# Editing a nanobody against a GYD family protein

The target, a GYD family protein from Halodesulfurarchaeum: MPTYIRLTNLTADGFAEIEQSASRTEQMKAMAEEMGGEIKDVFLTMGDFDFVTIAEFPNDQMYTQFALRFAEKGVADTETLKAIDEPEYLDLVQNL

The starting nanobody, numbered sequentially rather than by an antibody scheme: QVQLVESGGGLVQAGGSLRLSCAASGFTISTYNSHWYRQAPGKEREWVAAILRVGDETHYADSVKGRFTISRDNAKNTVYLQMNSLKPEDTAVYYCNVVRLDDDGRYDKYWGQGTQVTVSA

Structure prediction before any mutation:
């Protein structure tokens, strides 16, 4: 399944209810599974982003429905990177 | 008493067809997003198809588009996978999965035990 990396900053509304952060993470995992996806890893990070999330979804359409539903909550701003894993990256380079 | 039970697997020649069934008991399957997955020996589990509870919208993996059809019969509380033009690479254990997150935050997920599909050359 394709891999997506989510780079997330909480909004003011997200910080105002920071105590809800663990519950929101569990909801994100359930929302991913509704769309055939899986949240593989969640990291609280220091630096330019508050969270980094590694996820897998069947395709871009299923990922996009998940991402839009989660964005409607208004608690986070997210940048998405569609990732190519190391084995596939190396294979692409070998065939140049 | 909640159960998901797959059936309809078996041995079939390449080019043949099978219809898999996923029968639910103890809950109403139409209130869930329903998925089919498959797992070949030595490989990771692969998503195959979905039928969403909203609008009965269907989605397919590229490897099965045009050959497989997912459907749901609400009266029988059952989800189906019609598999046509079968290929040896379709050989796997097929799993039914249903998932729901309701507005109350209640999360329900069920898996069946799987049904074997074997496609001979």
């Amino acid at each position: 399944m394709p891999t997506y990396i989510r780079l997330t900053n909480l909004t003011a509304d997200g910080f105002a209810e920071i105590e809800q952060s663990a519950s929101r993470t569990e909801q994100m995992k359930a929302m991913a599974e509704e769309m055939g996806g899986e949240i593989k890893d969640v990291f609280l990070t220091m630096g330019d982003f508050d969270f980094v999330t590694i996820a897998e979804f069947p395709n871009d359409q299923m990922y996009t429905q998940f991402a839009l539903r989660f964005a409607e909550k208004g608690v986070a701003d997210t940048e998405t990177l569609k990732a190519i894993d190391e084995p596939e990256y190396l294979d692409l380079v070998q065939n140049l | 008493q909640v159960q998901l039970v797959e059936s309809g697997g078996g041995l079939v020649q390449a080019g043949g067809s099978l219809r898999l069934s996923c029968a639910a008991s103890g809950f109403t399957i139409s209130t869930y997003n329903s998925h089919w997955y498959r797992q070949a020996p030595g490989k990771e589990r692969e998503w195959v198809a979905a039928i969403l509870r909203v609008g009965d919208e269907t989605h397919y993996a590229d490897s099965v588009k045009g050959r497989f059809t997912i459907s749901r019969d609400n009266a029988k509380n059952t989800v189906y996978l019609q598999m046509n033009s079968l290929k040896p690479e379709d050989t796997a254990v097929y799993y039914c999965n249903v998932v729901r997150l309701d507005d109350d935050g209640r999360y329900d997920k069920y898996w069946g035990q799987g049904t074997q599909v074997t496609v001979s050359a």

All structures here, and all verdicts on whether binding rises, falls or holds, come from computation rather than measurement.

## 1. L52N + R100N + D108E

In the binder, L52 of CDR2 rests against target M35. In CDR3, R100 grazes target E34 and D108 has no lasting partner. Do these edits leave binding unchanged?

No, predicted binding drops sharply from the parent, the best design so far. The variant cannot be placed reliably on the target. Polar asparagine may be a poor substitute for leucine beside methionine.

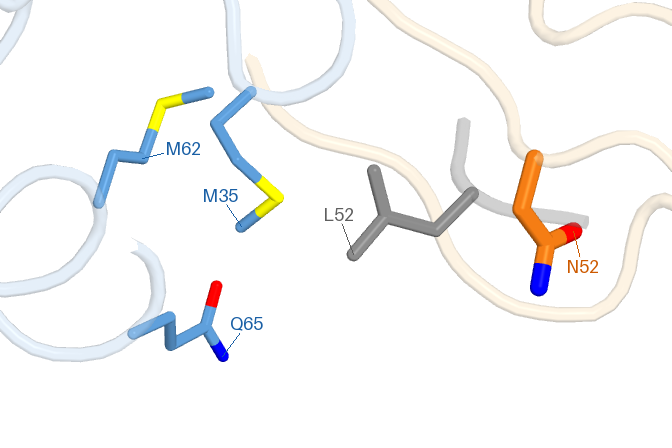
L52N near target M35, M62 and Q65, with the old side chain gray, the new one orange and target residues blue. These views use one predicted model apiece and draw its polar contacts as dashes; the description keeps to bonds found in a majority of the models.

## 2. H59R + Y107W

Binder H59, in CDR2, touches target M62, while Y107, in CDR3, lies on target A30 and hydrogen-bonds to E33. Is this variant worse at binding than the parent?

Yes, it is predicted to be far worse, and its position is uncertain. Arginine may pack less neatly than a ring, or tryptophan may crowd the target's helix.

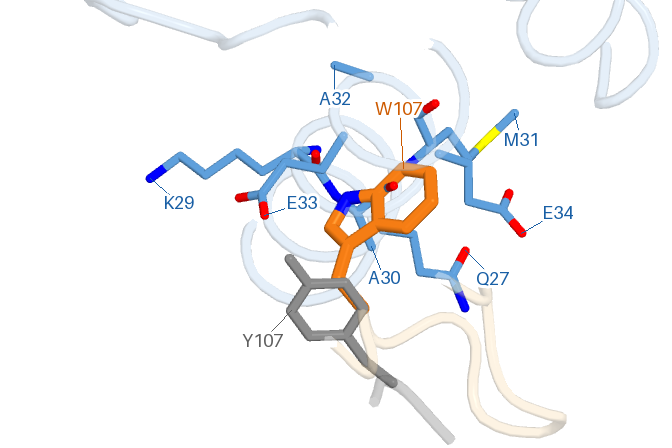
Y107W laid onto the parent's pose, near target K29, A30 and E33.

## 3. H35Y + L101H

Binder H35, in CDR1, touches target M35, and L101, in CDR3, covers target A30 and E34. Both also hydrogen-bond with E34. With only these differences, would binding remain the same?

No, it is expected to decrease greatly. No dependable complex emerges, perhaps because the larger tyrosine cannot reproduce histidine's bond to the target backbone.

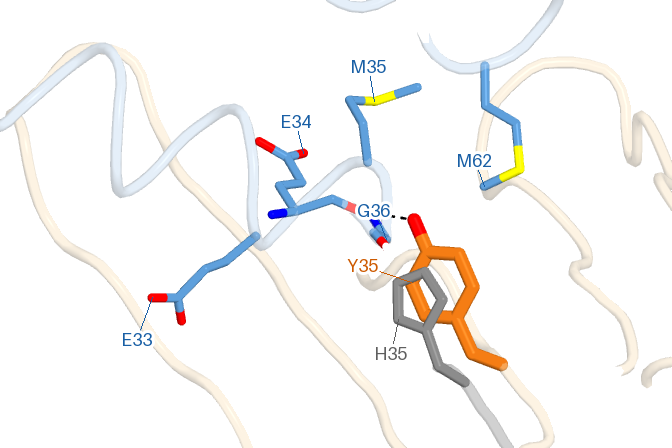
H35Y near target E34, M35 and M62.

## 4. H59K + R100L + L101F

Binder H59 meets target M62, R100 brushes target E34, and L101 sits over target A30 and E34. Is this combination neutral for binding?

No, it is predicted to be highly detrimental, with no trustworthy placement. Lysine, like arginine earlier, replaces the ring at binder position 59 with a flexible positive chain, a possible shared cause.

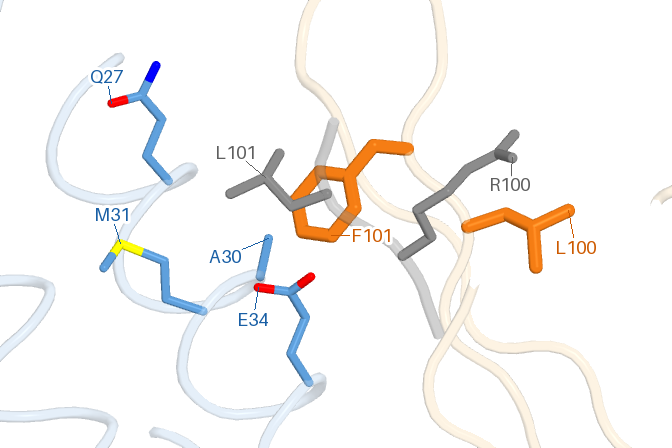
L101F + R100L laid onto the parent's pose, near target A30, M31 and E34.

## 5. H35E + V99T + R100Y

Binder H35 bonds to the backbone of target E34, V99 in CDR3 nestles against target E33 and E34, and R100 makes only glancing contact. Would you keep this variant or drop it?

Drop it; predicted binding suffers badly. The binding arrangement is unresolved, but a new glutamate near two target glutamates could be repelled.

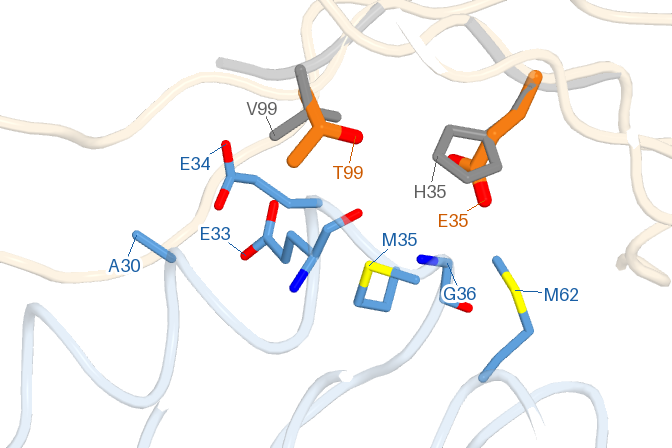
H35E + V99T laid onto the parent's pose, near target E33, E34 and M35.

## 6. A50P + V99K + L101F

Binder A50, in CDR2, just reaches target M62. V99 contacts target E33 and E34, and L101 contacts target A30 and E34. Is the effect on affinity positive, negative or null?

Negative: predicted affinity falls. P50 presses on target M62, F101 spreads over target Q27, A30 and M31, and binder D103 pairs with target R69. However, K99 touches both glutamates without forming a salt bridge, and H59 loses target M62. An unpaired charge at the interface may outweigh the added packing.

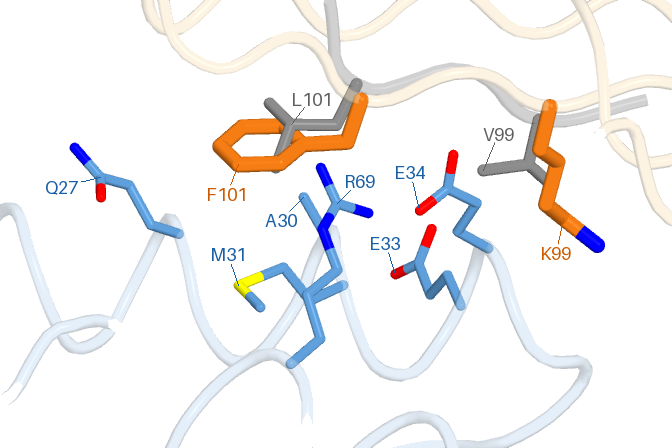
L101F + V99K near target Q27, A30, M31, E33 and E34.

## 7. R100T + L101I + Y107F

Binder R100 skims target E34. L101 and Y107 share target A30 and hydrogen-bond to E34 and E33, respectively. Do these edits leave binding unchanged?

No, predicted binding goes up, and this variant becomes the parent. T100 has no stable contact, I101 adds target M31, and F107 lies on target E26 and A30. Binder W47 also reaches target M62, and H59 bonds to target N59. Better nonpolar packing may repay the two lost hydrogen bonds, though no single edit can be credited.

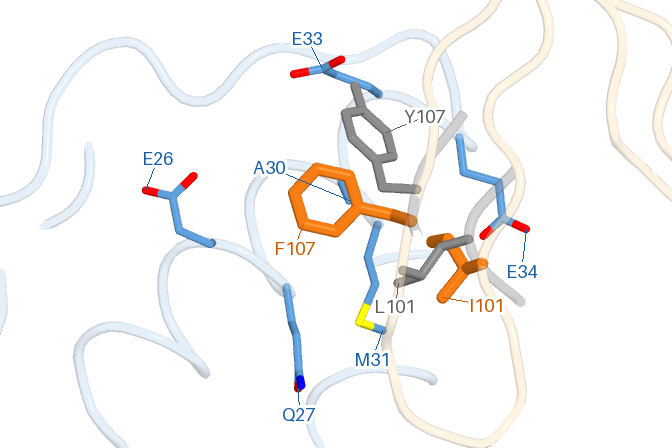
L101I + Y107F near target E26, A30, M31, E33 and E34.

## 8. N33L + L52F + E57Y

Binder N33, in CDR1, hydrogen-bonds to the backbone of target E34. In CDR2, L52 touches target M35 and E57 grazes target Q61 and Q65. Is this variant a worse binder than the parent?

Yes, far worse by prediction, and it finds no convincing position. Leucine's side chain cannot supply asparagine's hydrogen bond, and two new rings may crowd CDR2.

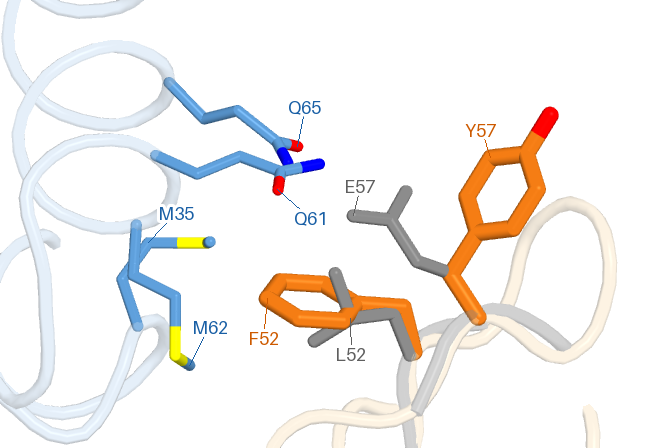
E57Y + L52F laid onto the parent's pose, near target M35, Q61, M62 and Q65.

## 9. A50E + K109N

Binder A50 sits at the edge of target M62, and K109, in CDR3, forms a salt bridge with target E33. If only these changed, would binding stay the same?

No, computed binding decreases steeply and the complex is poorly defined. Removing a charge pair and putting an acid beside methionine could each contribute.

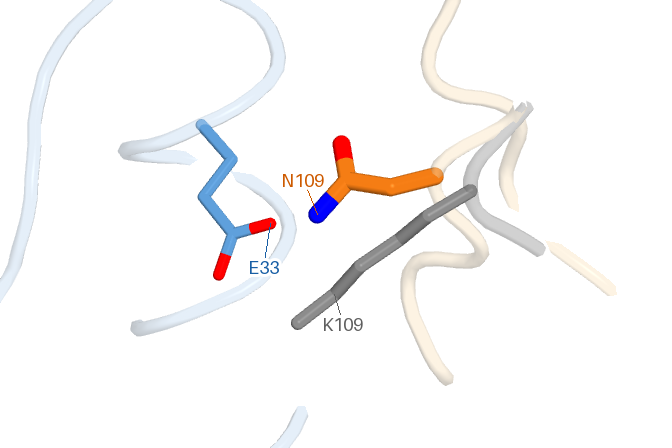
K109N laid onto the parent's pose, near target E33.

## 10. L52I + V99L

Binder L52 leans on target M35, and V99 on target E33 and E34. Is this pair of edits neutral for binding?

No, it is predicted to be very harmful, leaving no reliable structure to inspect. Both edits preserve nonpolar character, so shape probably matters at one or both sites.

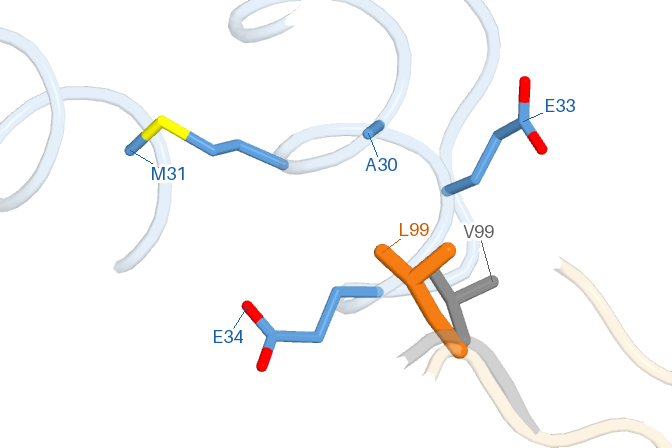
V99L laid onto the parent's pose, near target A30, E33 and E34.

## 11. L52Y + I101L

Binder L52 contacts target M35, while I101 spans target A30, M31 and E34. Would you keep this variant or drop it?

Drop it; modelled binding is much weaker. Y52 retains target M35 and bonds to its backbone, but L101 holds only target M31, and binder H35 loses target M35. The tyrosine may push neighboring residues off the helix.

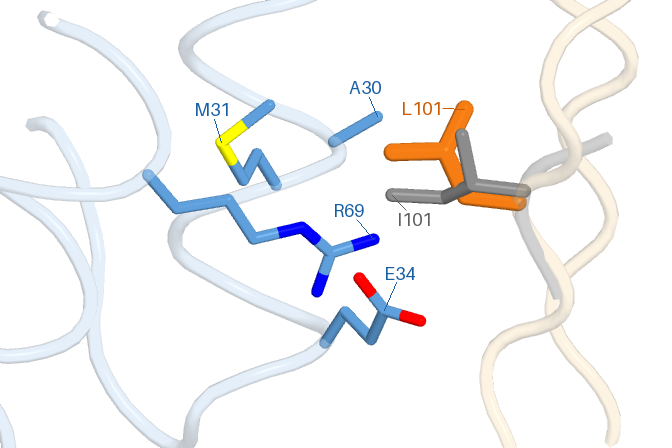
I101L near target A30, M31, E34 and R69.

## 12. V54D + T100I

Neither binder V54, in CDR2, nor T100, in CDR3, touches the target consistently. Is the effect on affinity positive, negative or null?

Positive, according to the prediction, so both edits carry forward. Neither new residue makes steady contact, yet binder R53 gains a salt bridge to target E34, L52 moves from target M35 to Q65, and E57 bonds to target Q65. The benefit may be indirect, through a change in how the loops sit.

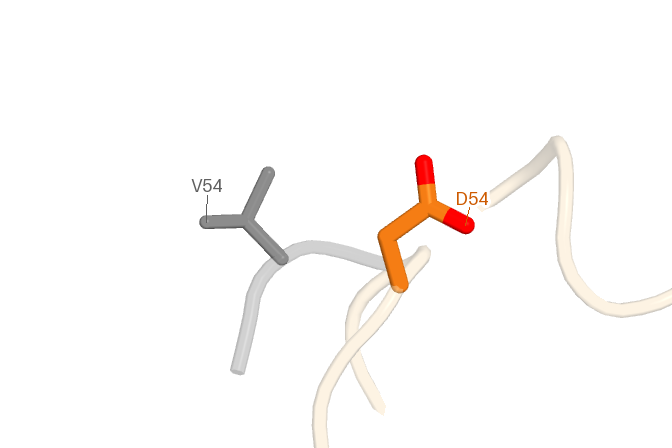
V54D with the old binder laid onto the new pose, and no target residue close enough to draw.

## 13. R53Q + V99H + F107I

Binder R53, in CDR2, pairs with target E34 but lies near the like-charged target R69. V99 touches target E33, and F107 covers target K29, A30 and E33. Do these edits leave binding unchanged?

No, predicted binding plunges and the placement becomes unclear. Any relief from repulsion may be outweighed by losing the salt bridge, enlarging valine or removing the flat ring.

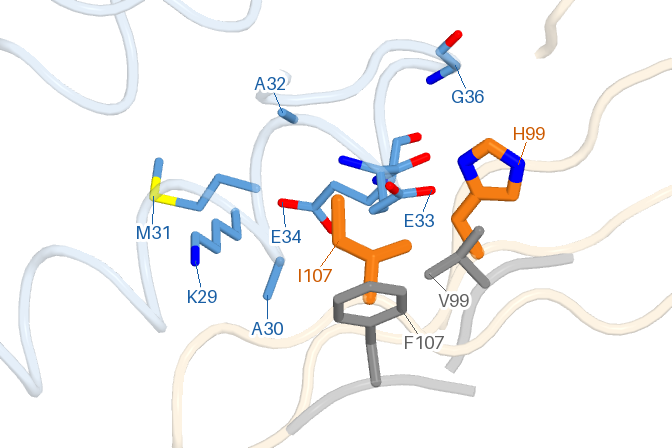
F107I + V99H laid onto the parent's pose, near target K29, A30, E33 and E34.

## 14. H59Y + I101S

Binder H59 rests on target M62, and I101 on target A30 and E34. Is this variant worse at binding than the parent?

No, it is predicted to be better and becomes the new parent. Y59 stretches across target Q61, M62 and Q65, hydrogen-bonding to Q65 as binder E57 lets go. S101 bonds to target E34, and the backbone of binder D103 to target Q27. A broader ring and a small hydroxyl-bearing side chain plausibly suit these partly polar surfaces, though their contributions cannot be separated.

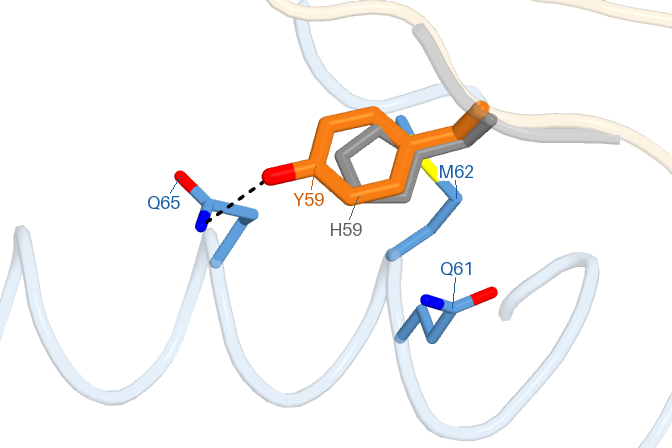
H59Y near target Q61, M62 and Q65.

## 15. N33Y + Y59N + F107K

Binder N33 bonds to the backbone of target E34, Y59 covers target Q61, M62 and Q65, and F107 lies on target A30 and E33. With only these changes, would binding hold steady?

No, it is expected to fall a long way. Y33 packs without the backbone bond, the binder's N59 bonds to target N59 and Q61 but leaves Q65, and K107 pairs with target E33 but leaves A30. Binder D54 also loses a salt bridge that the parent makes with target R69. The new contacts apparently cannot replace the old.

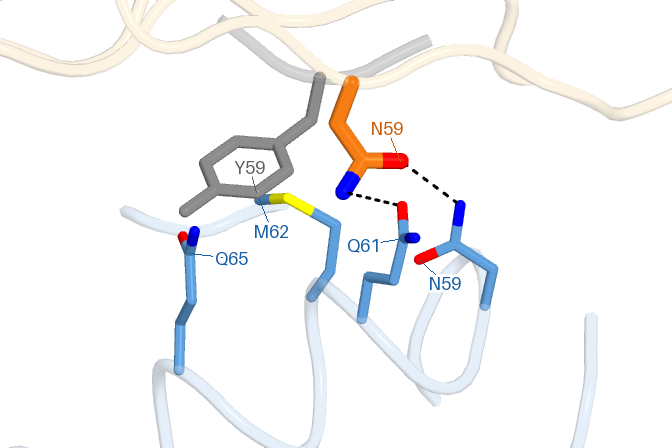
Y59N near target N59, Q61, M62 and Q65.

## 16. A50P + D54A

Binder A50 now sits against target M62, and D54 pairs with target R69. Are these edits neutral for binding?

No, they are predicted to be strongly detrimental. P50 keeps target M62, but A54 has no partner and binder L52 slips off target Q65. The missing salt bridge is a likely cause, although proline could also distort CDR2.

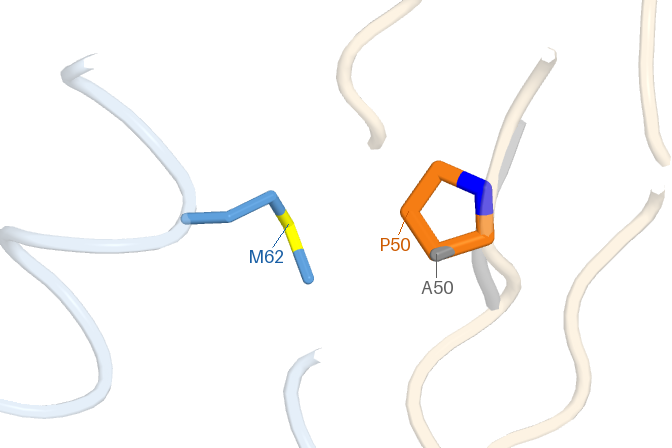
A50P beside target M62.

## 17. L52N + Y59H + D108E

Binder L52 and Y59 both contact target Q65, with Y59 also covering Q61 and M62. D108 has no regular partner. Would you keep this variant or drop it?

Drop it; predicted binding is far poorer. N52 and E108 make no steady contact, and H59 loses target Q61 and the hydrogen bond to Q65. The binder's links to target R69 and Q27 also disappear, suggesting that smaller CDR2 side chains loosen the wider interface.

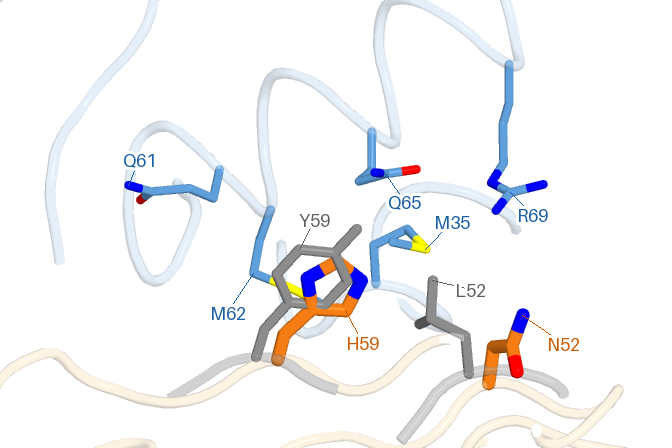
Y59H + L52N near target M35, Q61, M62, Q65 and R69.

## What does this target want from a binder?

Variant 14 is the best design, with a confidently modelled interface and far better predicted binding than the start. It carries V54D + H59Y + R100I + L101S + Y107F.

Its sequence: QVQLVESGGGLVQAGGSLRLSCAASGFTISTYNSHWYRQAPGKEREWVAAILRDGDETYYADSVKGRFTISRDNAKNTVYLQMNSLKPEDTAVYYCNVVISDDDGRFDKYWGQGTQVTVSA

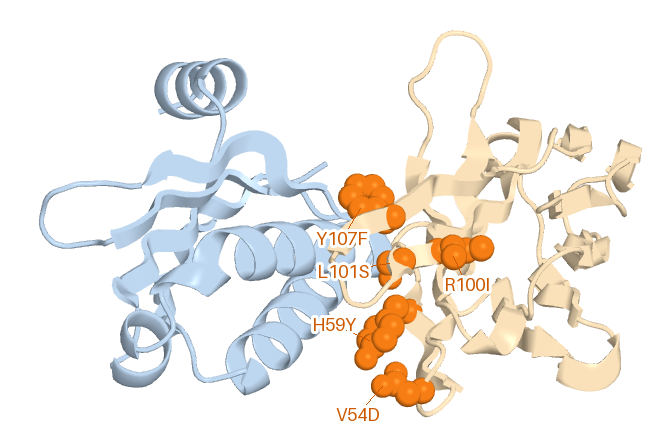
The whole final complex, with the target pale blue, the binder pale orange and side chains that differ from the start as orange spheres.

The predictions favor a binder that grips two helical stretches. On the first, binder N33 and H35 hydrogen-bond to the backbone of target E34, while R53 and K109 supply positive partners for target E34 and E33. Compact V99 and aromatic F107 pack alongside. Position 101 is more flexible in its needs: isoleucine and serine, which bonds to target E34, both appear in improved variants.

On the second stretch, the predictions favor binder W47 and small A50 against target M62, leucine at 52 beside target Q65, tyrosine at 59 across target Q61, M62 and Q65, and acidic D54 opposite target R69.

They argue against removing the backbone bonds or salt bridges, replacing L52 or V99 even with similar residues, and putting proline or an acid at 50 or a long positive chain at 59. Since every variant combines edits, these preferences are inferences rather than isolated effects.